# Side-chain changes in an antibody Fv against a Pseudomonas monooxygenase

The target is an antibiotic biosynthesis monooxygenase from Pseudomonas.

Target sequence: MNTYALEKVVLIHTRECFSWTCARLMQESVAQLENAIGCMRCQLETVEPRVGHWAIHCAWNSIDAMRASLEHVFQPAFDALIAQDALLSIQVCEANSAGAAHGVR

Starting Fv, numbered sequentially along each chain: VH: EVQLVESGGGLVQPGGSLRLSCAASGFTSDIDLMNWVRQAPGKGLEWVGQIIEALQTTTTHYAESVKGRFTISRDDSKNSLYLQMNSLKTEDTAVYYCARRAFDPERTFYWGQGTTVTVSS VL: DIVMTQTPLSLSVTPGQPASISCKSSQSVVTEFGITLLNWVLQKPGQSPQRLIYEVSKRDSGVPDRFSGSGSGTDFTLKISRVEAEDVGVYYCMQTLKGLTFGQGTKLEIK

Modelled complex:
């Protein structure tokens, strides 16, 4: 049995007027995760930045590492977006189902 | 249709405890921003606290007047918000509303109808 | 904490006449991205609160255009160009930058 990796895609929808600011916050969060214990990979994928659609692809080597990332990196970043009324939605998907969530309507 | 329904209000003695519930329906989002707001008889609106949930993680914030005595939590499987009130004081007598800011493009603000808490000897 | 101060605390207005309510915040309610998180809420007699205005001047759906909001910095105003009987209630300014903080309320009555 190979080492288990927990892979998630975080789909994020922000207000258009906040696209640049949201990109900066997300890139700062990704940079913080790249140095975090147990984070194997974290990458920002911009889906449609002009309409505020973002995806963050992450993989962790344990449930504890994933929870630490959610609590200490992602939650503060999203709390800031929510406090500034910039966040419209977040959806957490398994990596193998992210395409289905983004599928044609 | 979007609805918020509070319940669990009642009469309780000072020092007692009570748990309020807010059932939400018609909301579809992986994030949540819910508030408790109260209104003492003949008085204005006063914020009690809020819960933010994203990525299966929650963050709570409280007004100073209730910090340490009240706890906000939720149950995603039932789409319910709770307010656990401990060490109740007569000053906590109020109608308690839950209020939810939807994460739609208009960021619509919904209010429940309120539930009454009376703290009296 | 952000303190919201409303004036006046009570208004008695003849139907068809204008009304104006001022709100002052003790500190800025503007986000670092330039969005001002100042709202107006109405509570009609016997009803739950309802938001009328968000982001200083934007009306919620279904709110009549006789309601308008204005202001900047820490000073804000709600105006009703022609007061109607259905406008009776208590008006609150509300900031949403740090929790929710309400003004004391302004009771509007018909004379």
């Amino acid at each position: 049995m190979n080492t288990y990796a927990l892979e998630k895609v975080v789909l994020i929808h922000t207000r258009e007027c906040f696209s640049w600011t949201c990109a900066r916050l997300m890139q700062e969060s990704v940079a913080q995760l790249e140095n975090a214990i147990g984070c194997m990979r974290c990458q920002l994928e911009t889906v449609e930045p002009r309409v505020g659609h973002w995806a963050i692809h992450c993989a962790w080597n344990s449930i504890d590492a994933m929870r630490a990332s959610l609590e200490h990196v992602f939650q503060p970043a999203f709390d800031a977006l929510i406090a500034q009324d910039a966040l419209l939605s977040i959806q957490v998907c398994e990596a193998n189902s992210a395409g289905a969530a983004h599928g044609v309507r | 249709e979007v609805q918020l329904v509070e319940s669990g209000g009642g009469l309780v003695q000072p020092g007692g405890s009570l748990r309020l519930s807010c059932a939400a329906s018609g909301f579809t989002s992986d994030i949540d921003l819910m508030n408790w707001v109260r209104q003492a008889p003949g008085k204005g609106l006063e914020w009690v606290g809020q819960i933010i949930e994203a990525l299966q993680t929650t963050t709570t914030h409280y007004a100073e007047s209730v910090k340490g005595r009240f706890t906000i939590s939720r149950d995603d499987s039932k789409n319910s918000l709770y307010l656990q009130m401990n060490s109740l004081k007569t000053e906590d007598t109020a109608v308690y509303y839950c209020a939810r800011r939807a994460f739609d493009p208009e960021r619509t603000f919904y209010w429940g109808q309120g539930t009454t808490v009376t703290v009296s000897s | 904490d952000i303190v919201m101060t409303q004036t006046p605390l009570s208004l008695s207005v003849t139907p068809g006449q204008p009304a104006s309510i001022s709100c002052k915040s003790s500190q800025s309610v503007v986000t670092e991205f330039g969005i001002t998180l100042l709202n107006w809420v109405l509570q009609k007699p016997g009803q739950s609160p309802q938001r009328l205005i968000y982001e200083v001047s934007k009306r919620d759906s279904g709110v009549p255009d006789r309601f308008s909001g204005s202001g900047s910095g820490t000073d804000f105003t709600l105006k009703i160009s022609r007061v109607e009987a259905e406008d009776v209630g208590v008006y609150y300014c509300m900031q949403t930058l740090k929790g929710l903080t309400f003004g004391q309320g302004t009771k509007l009555e018909i004379k």

All structures and binding effects described here are computed predictions, and none has been measured.

## The hydrophobic surface opposite VH

The first step is VH I31W/R101Y. In the starting design, which serves as the parent, VH Ile31 of CDR-H1 rests against target Leu87, Ser89 and Ile90, while VH Arg101 of CDR-H3 forms a salt bridge with target Asp85. The pair of changes is predicted to render the Fv less potent at binding the target. The variant cannot be placed reliably, so its contacts are unknown. Crowding by tryptophan and loss of the charge pair are both plausible causes, and this step cannot separate them.

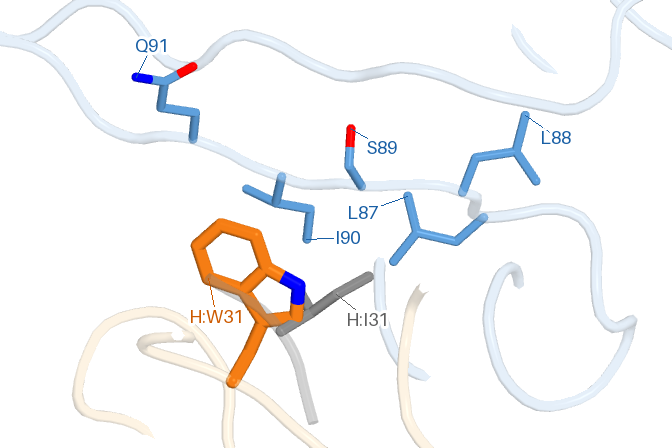
VH I31W beside target Leu87 to Gln91, with the old side chain in gray, the new one in orange and target residues in blue. Only one of the repeated predictions is pictured each time, with dashes for its possible hydrogen bonds; some don't hold up in repeat predictions, and the text doesn't count them.

VH L33I alters a CDR-H1 leucine that only grazes target Ile82. As long as this change is included, the Fv is expected to underperform the parent. No dependable pose emerges, and so marginal a contact does not explain the loss. Isoleucine branches closer to the backbone than leucine and may disturb the shape of the loop.

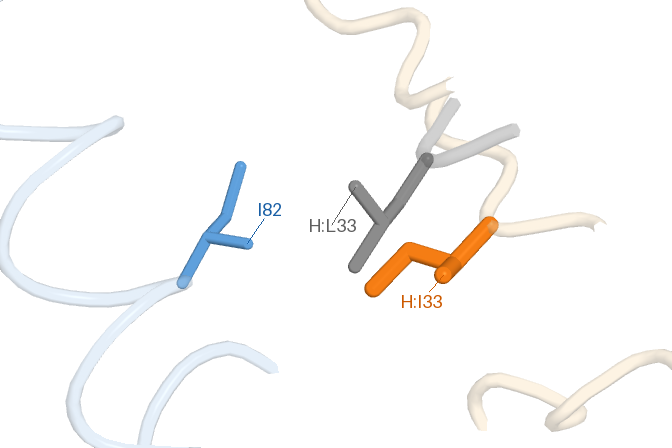
VH L33I, shown with target Ile82.

The next step combines VH L55Y/VL I35Y. VH Leu55 of CDR-H2 lies among target Leu70, Phe74, Phe78 and Ile90, and VL Ile35 of CDR-L1 touches target Phe18. For this variant the predicted strength of binding grows, and it becomes the parent.

VH Tyr55 now meets target Leu70 and Val92, while the neighbouring VH Gln56 and Thr57 reach target Leu70 and the backbone of VH Thr58 hydrogen-bonds to target Gln75. VL Tyr35 keeps target Phe18, adds Arg15 and bonds to the backbone of Glu16, although VL Phe33 loses its own contact with target Phe18. Tyrosine offers both a packing surface and a polar tip, which may suit either site, but the gain cannot be assigned to one alone.

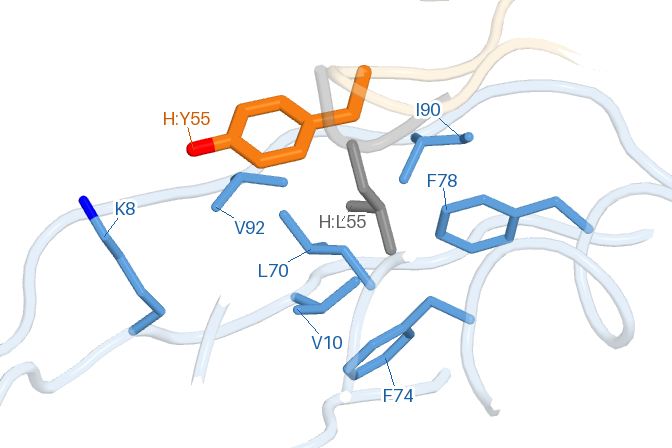
VH L55Y among target Lys8, Val10, Leu70, Phe74, Phe78, Ile90 and Val92.

VH Y55F removes the hydroxyl from the tyrosine that contacts target Leu70 and Val92. Compared with the parent, it is predicted to reduce affinity, so tyrosine stays. The phenylalanine settles against target Phe78, Ile90 and Val92, while VH Ala54 loses target Phe78 and VH Gln56 and Thr57 lose target Leu70. No hydrogen bond is evident for the hydroxyl, but it may favor a ring position that suits the rest of the loop.

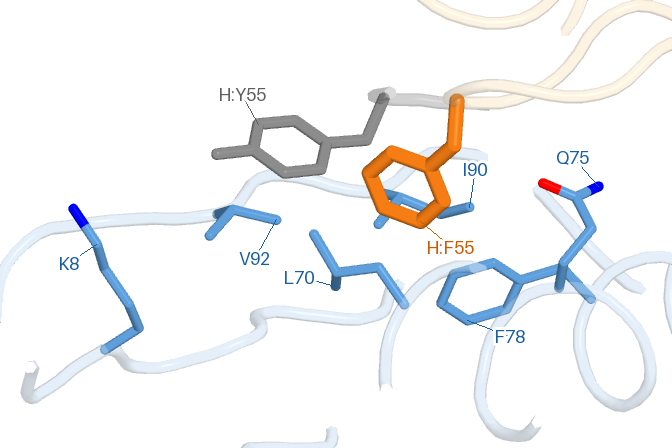
VH Y55F with target Lys8, Leu70, Gln75, Phe78, Ile90 and Val92.

VH Y55E/T59Y replaces the same tyrosine together with VH Thr59, which touches and hydrogen-bonds to target Asp79. Set against the parent, the variant is computed to be far worse, and it has no trustworthy pose. A carboxylate is probably a poor partner for target Leu70 and Val92, and a large ring may not fit where threonine made a close polar contact. Either could account for the loss.

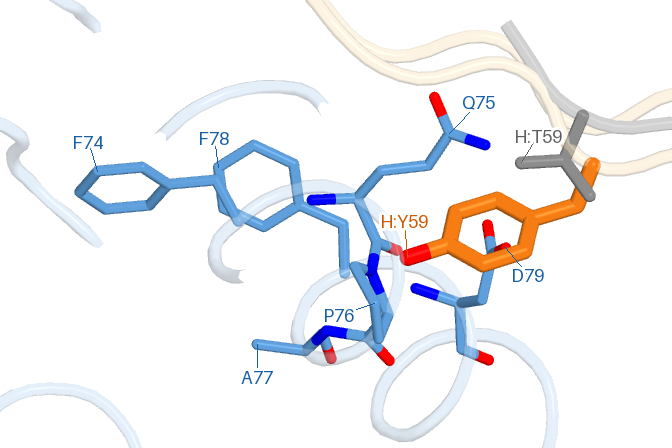
VH T59Y, with the variant laid onto the parent's pose, beside target Phe74 to Asp79.

## The target's helices and adjoining strand

VH F103I changes the CDR-H3 phenylalanine that leans on target Ile82. Predicted binding moves in neither direction, and the parent is retained. The isoleucine contacts target Leu88 instead, while VH Ile31 and Leu33 take up target Ile82. CDR-H2 gains a contact with target Asp79 but gives up others with Leu70 and Gln75. These shifts appear to cancel, suggesting that a hydrophobic side chain here need not be aromatic.

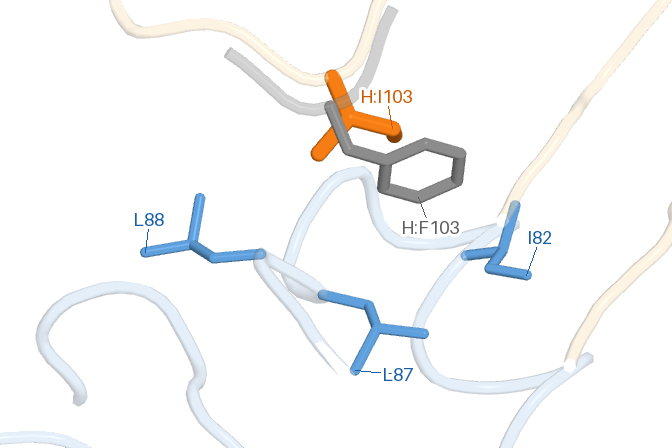
VH F103I near target Ile82, Leu87 and Leu88.

In CDR-L1, VL F33L replaces a ring that spans target Cys17, Thr21, Cys22, Gln84 and Ala86. In the model this renders the Fv neither more nor less potent at binding, and the change is not kept. Leucine reaches only target Thr21 and Gln84, but its backbone bonds to the latter, and VH Asp30 picks up target Gln91 and Val92. These additions may offset the smaller packing surface.

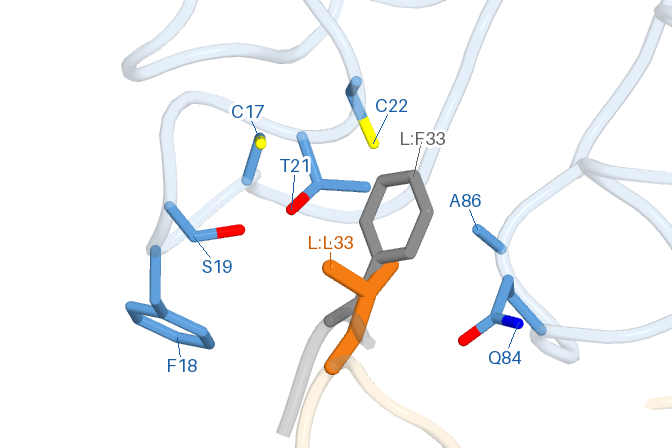
VL F33L with target Cys17, Phe18, Ser19, Thr21, Cys22, Gln84 and Ala86.

VH I31Y exchanges the isoleucine lying on target Leu87, Ser89 and Ile90 for tyrosine. With this change present, the Fv is expected to fall short of the parent. The tyrosine touches target Ile90 and bonds to its backbone, but leaves Leu87 and Ser89, and CDR-H2 loses contacts with target Leu70 and Gln75. Small gains in CDR-L1 do not compensate. The ring is probably too large to sit as the aliphatic side chain does, and a new hydrogen bond need not repay a poorer fit.

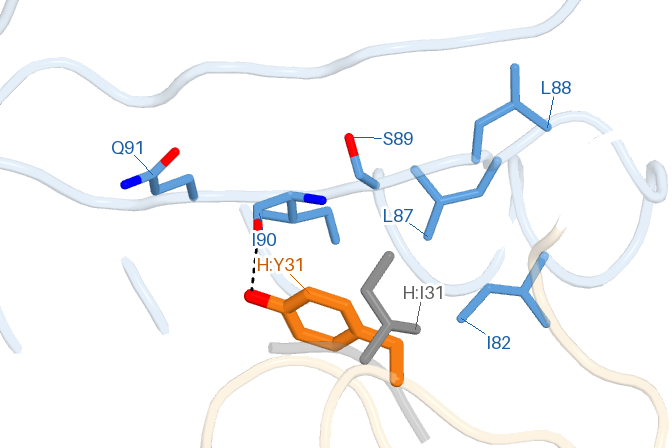
VH I31Y beside target Ile82 and Leu87 to Gln91.

VH T57Y alters the CDR-H2 threonine that meets target Leu70 and Gln75. For this variant the computed strength of binding persists, and the parent stands. Tyrosine keeps both partners and adds target Glu71, but VH Tyr55 and Gln56 lose target Leu70, and VH Thr58 loses its bond to target Gln75. Even with new VH contacts at target Ile82, the ring seems to redistribute the interface without strengthening it.

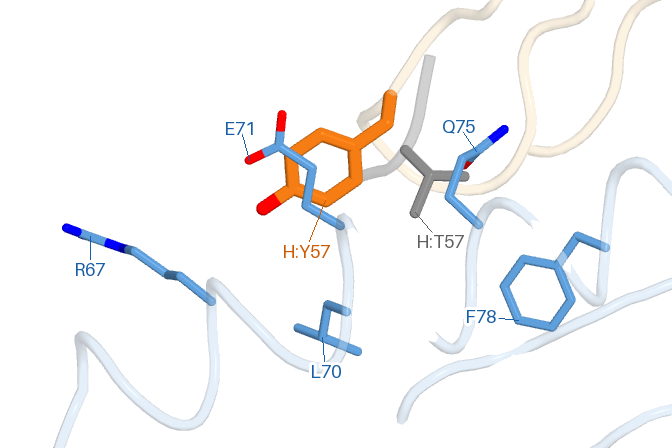
VH T57Y among target Arg67, Leu70, Glu71, Gln75 and Phe78.

VH I31R/VL F33M replaces both the isoleucine on target Leu87, Ser89 and Ile90 and the phenylalanine on the patch around target Thr21 and Gln84. Relative to the parent, the pair is predicted to lower affinity. Methionine preserves the ring's contacts except target Ala86, whereas arginine merely brushes target Ile90, and CDR-H2 rearranges its contacts. Lost packing at VH position 31 is the likelier cause, although neither change is tested alone.

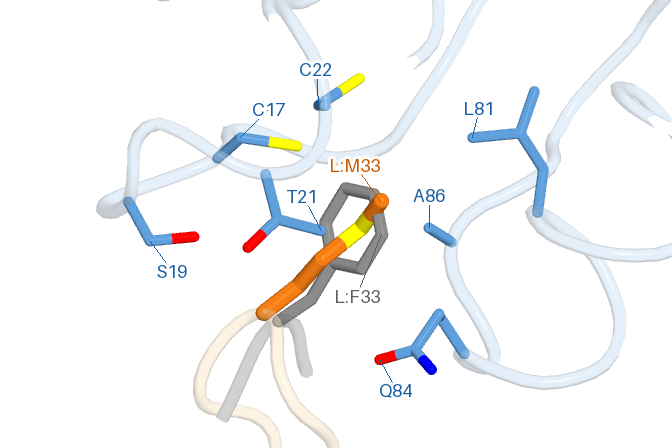
VL F33M with target Cys17, Ser19, Thr21, Cys22, Leu81, Gln84 and Ala86.

VH F103H/VL L37V changes the phenylalanine on target Ile82 and the CDR-L1 leucine on target Asp85. Against the parent, the prediction is far worse, and no reliable pose is found. Histidine is more polar than the phenylalanine or isoleucine tolerated at VH position 103, and valine may be too short to reach target Asp85. Their separate contributions are unknown.

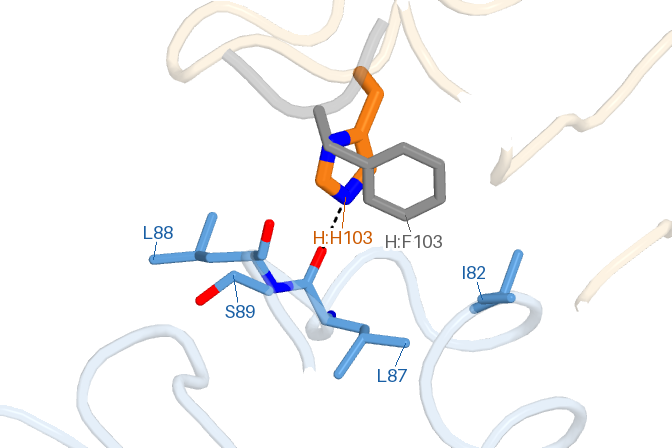
VH F103H near target Ile82, Leu87, Leu88 and Ser89.

VL G34W places tryptophan at a CDR-L1 glycine that has no consistent contact with the target. The predicted direction of binding is downward. The indole reaches target Phe18 and VH Phe103 gains target Leu87, so the contacts do not explain the result. Glycine may permit a backbone conformation that is costly for a larger residue.

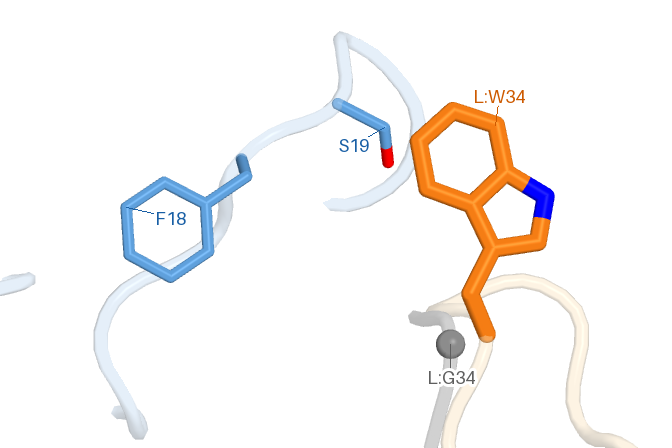
VL G34W beside target Phe18 and Ser19.

VH I31L swaps the isoleucine on target Leu87, Ser89 and Ile90 for its isomer. This is predicted to render the Fv more potent at binding, and the variant becomes the parent. Leucine holds target Leu87 and Ser89 but not Ile90, and VH Gln56 leaves target Leu70, so added contact is not the explanation. Given the losses in variants carrying tryptophan, tyrosine or arginine here, the site seems to prefer a medium aliphatic side chain, with leucine's branching perhaps fitting more easily.

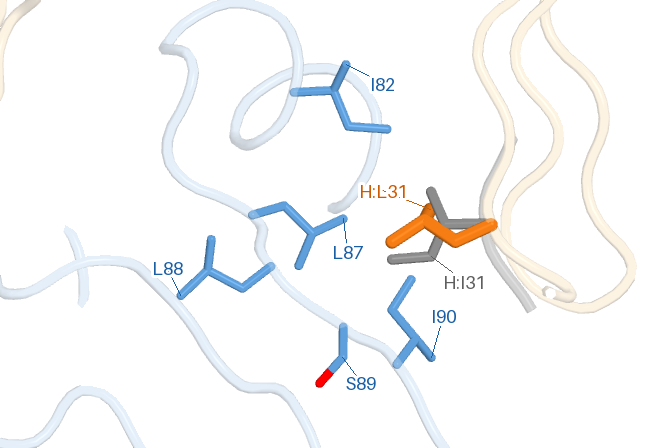
VH I31L with target Ile82 and Leu87 to Ile90.

## Charged side chains at the interface

VH R101E reverses the charge of the arginine paired with target Asp85. As long as it is included, the Fv is expected to underperform the parent by a wide margin. The variant cannot be positioned with confidence. Replacing a salt bridge with repulsion between carboxylates is the probable cause, consistent with the earlier loss in the variant carrying tyrosine here.

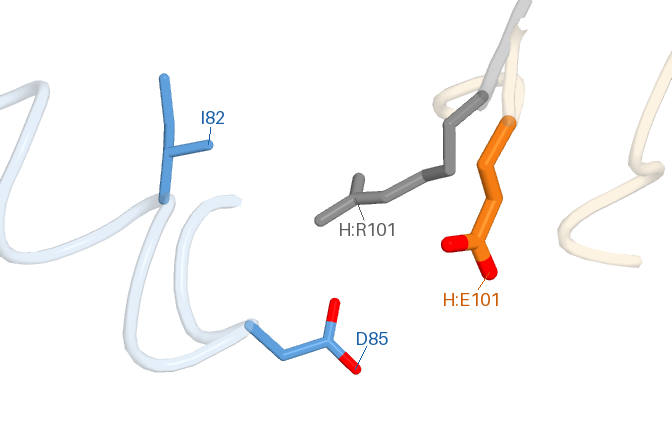
VH R101E, with the variant laid onto the parent's pose, beside target Ile82 and Asp85.

VH T57R substitutes arginine for the threonine touching target Leu70 and Gln75. For this variant the predicted strength of binding grows greatly, and it is carried forward as the parent. Arginine lies along target Gln75 and Asp79, bonding to the former through its backbone and forming a salt bridge with the latter. VH Tyr55 gains target Gln75 and Phe78, VH Ala54 trades target Phe78 for a backbone bond to Gln75, and VH Thr59 loses its bond to that glutamine. Since tyrosine at this position brought no gain, charge pairing probably matters more than size.

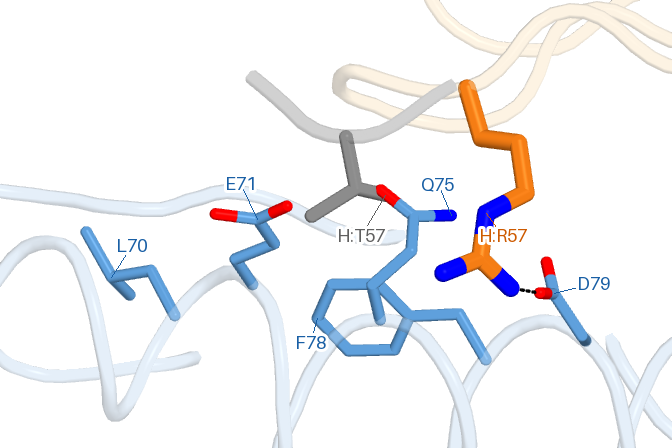
VH T57R among target Leu70, Glu71, Gln75, Phe78 and Asp79.

VL E32D shortens a CDR-L1 glutamate that touches target Gln84 and bonds to it through the backbone. Compared with the parent, it is predicted to preserve affinity, and it is not adopted. Aspartate makes the same contacts, although VL Thr31 loses its bond to the backbone of target Gln84. An interaction made by the main chain presumably depends little on side-chain length.

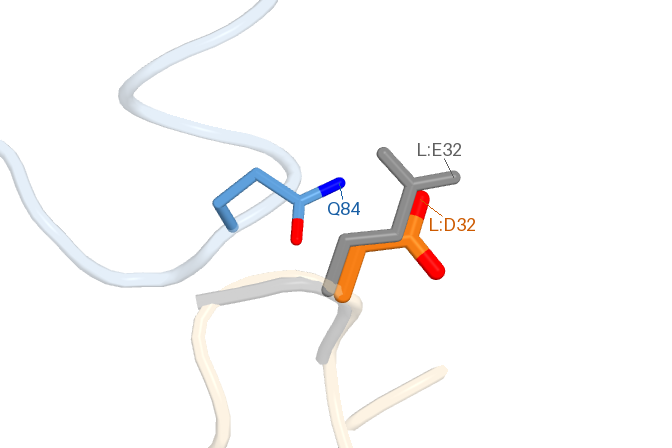
VL E32D, shown with target Gln84.

## The interface as a whole

The best design of the series carries VH I31L/L55Y/T57R and VL I35Y. It is predicted to bind far better than the starting Fv, and its interface is modelled with confidence.

Final Fv: VH: EVQLVESGGGLVQPGGSLRLSCAASGFTSDLDLMNWVRQAPGKGLEWVGQIIEAYQRTTTHYAESVKGRFTISRDDSKNSLYLQMNSLKTEDTAVYYCARRAFDPERTFYWGQGTTVTVSS VL: DIVMTQTPLSLSVTPGQPASISCKSSQSVVTEFGYTLLNWVLQKPGQSPQRLIYEVSKRDSGVPDRFSGSGSGTDFTLKISRVEAEDVGVYYCMQTLKGLTFGQGTKLEIK

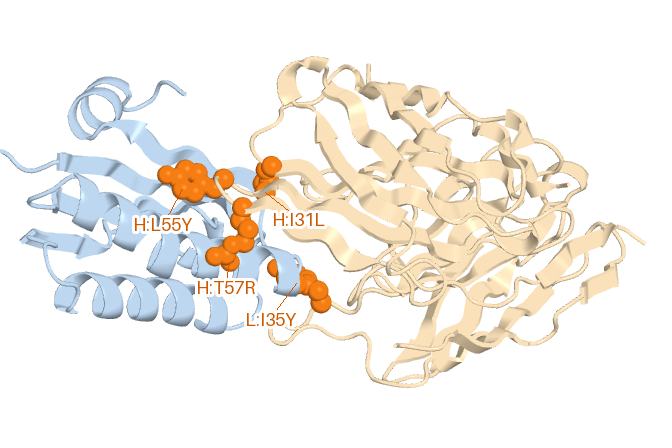
The final complex, with the target in pale blue, the Fv in pale orange and the side chains that differ from the start as orange spheres.

The predictions favor a binder that meets the target's aspartates with positive charge: VH Arg57 at target Asp79, and VH Arg101 at target Asp85, which the unvaried VH Arg107 also engages. On the nearby hydrophobic surface they favor leucine at VH position 31, against target Ile82, Leu87 and Ser89, and phenylalanine or isoleucine at VH position 103. Tyrosine is preferred to phenylalanine at VH position 55. It is accompanied by VL Tyr35 against the target loop from Arg15 to Phe18, though that residue's own contribution is not isolated. Around target Gln84 there is more latitude, with glutamate or aspartate accepted at VL position 32 and phenylalanine or leucine at VL position 33.

The predictions argue against an acid at VH position 101, a bulky ring at VH position 31, and isoleucine for VH Leu33 or tryptophan for VL Gly34, even though these last residues have little contact with the target. On the weaker evidence of paired changes, they also disfavor VH I31R, VH Y55E/T59Y and VH F103H/VL L37V, each of which brings charge or polarity to a site of hydrophobic packing.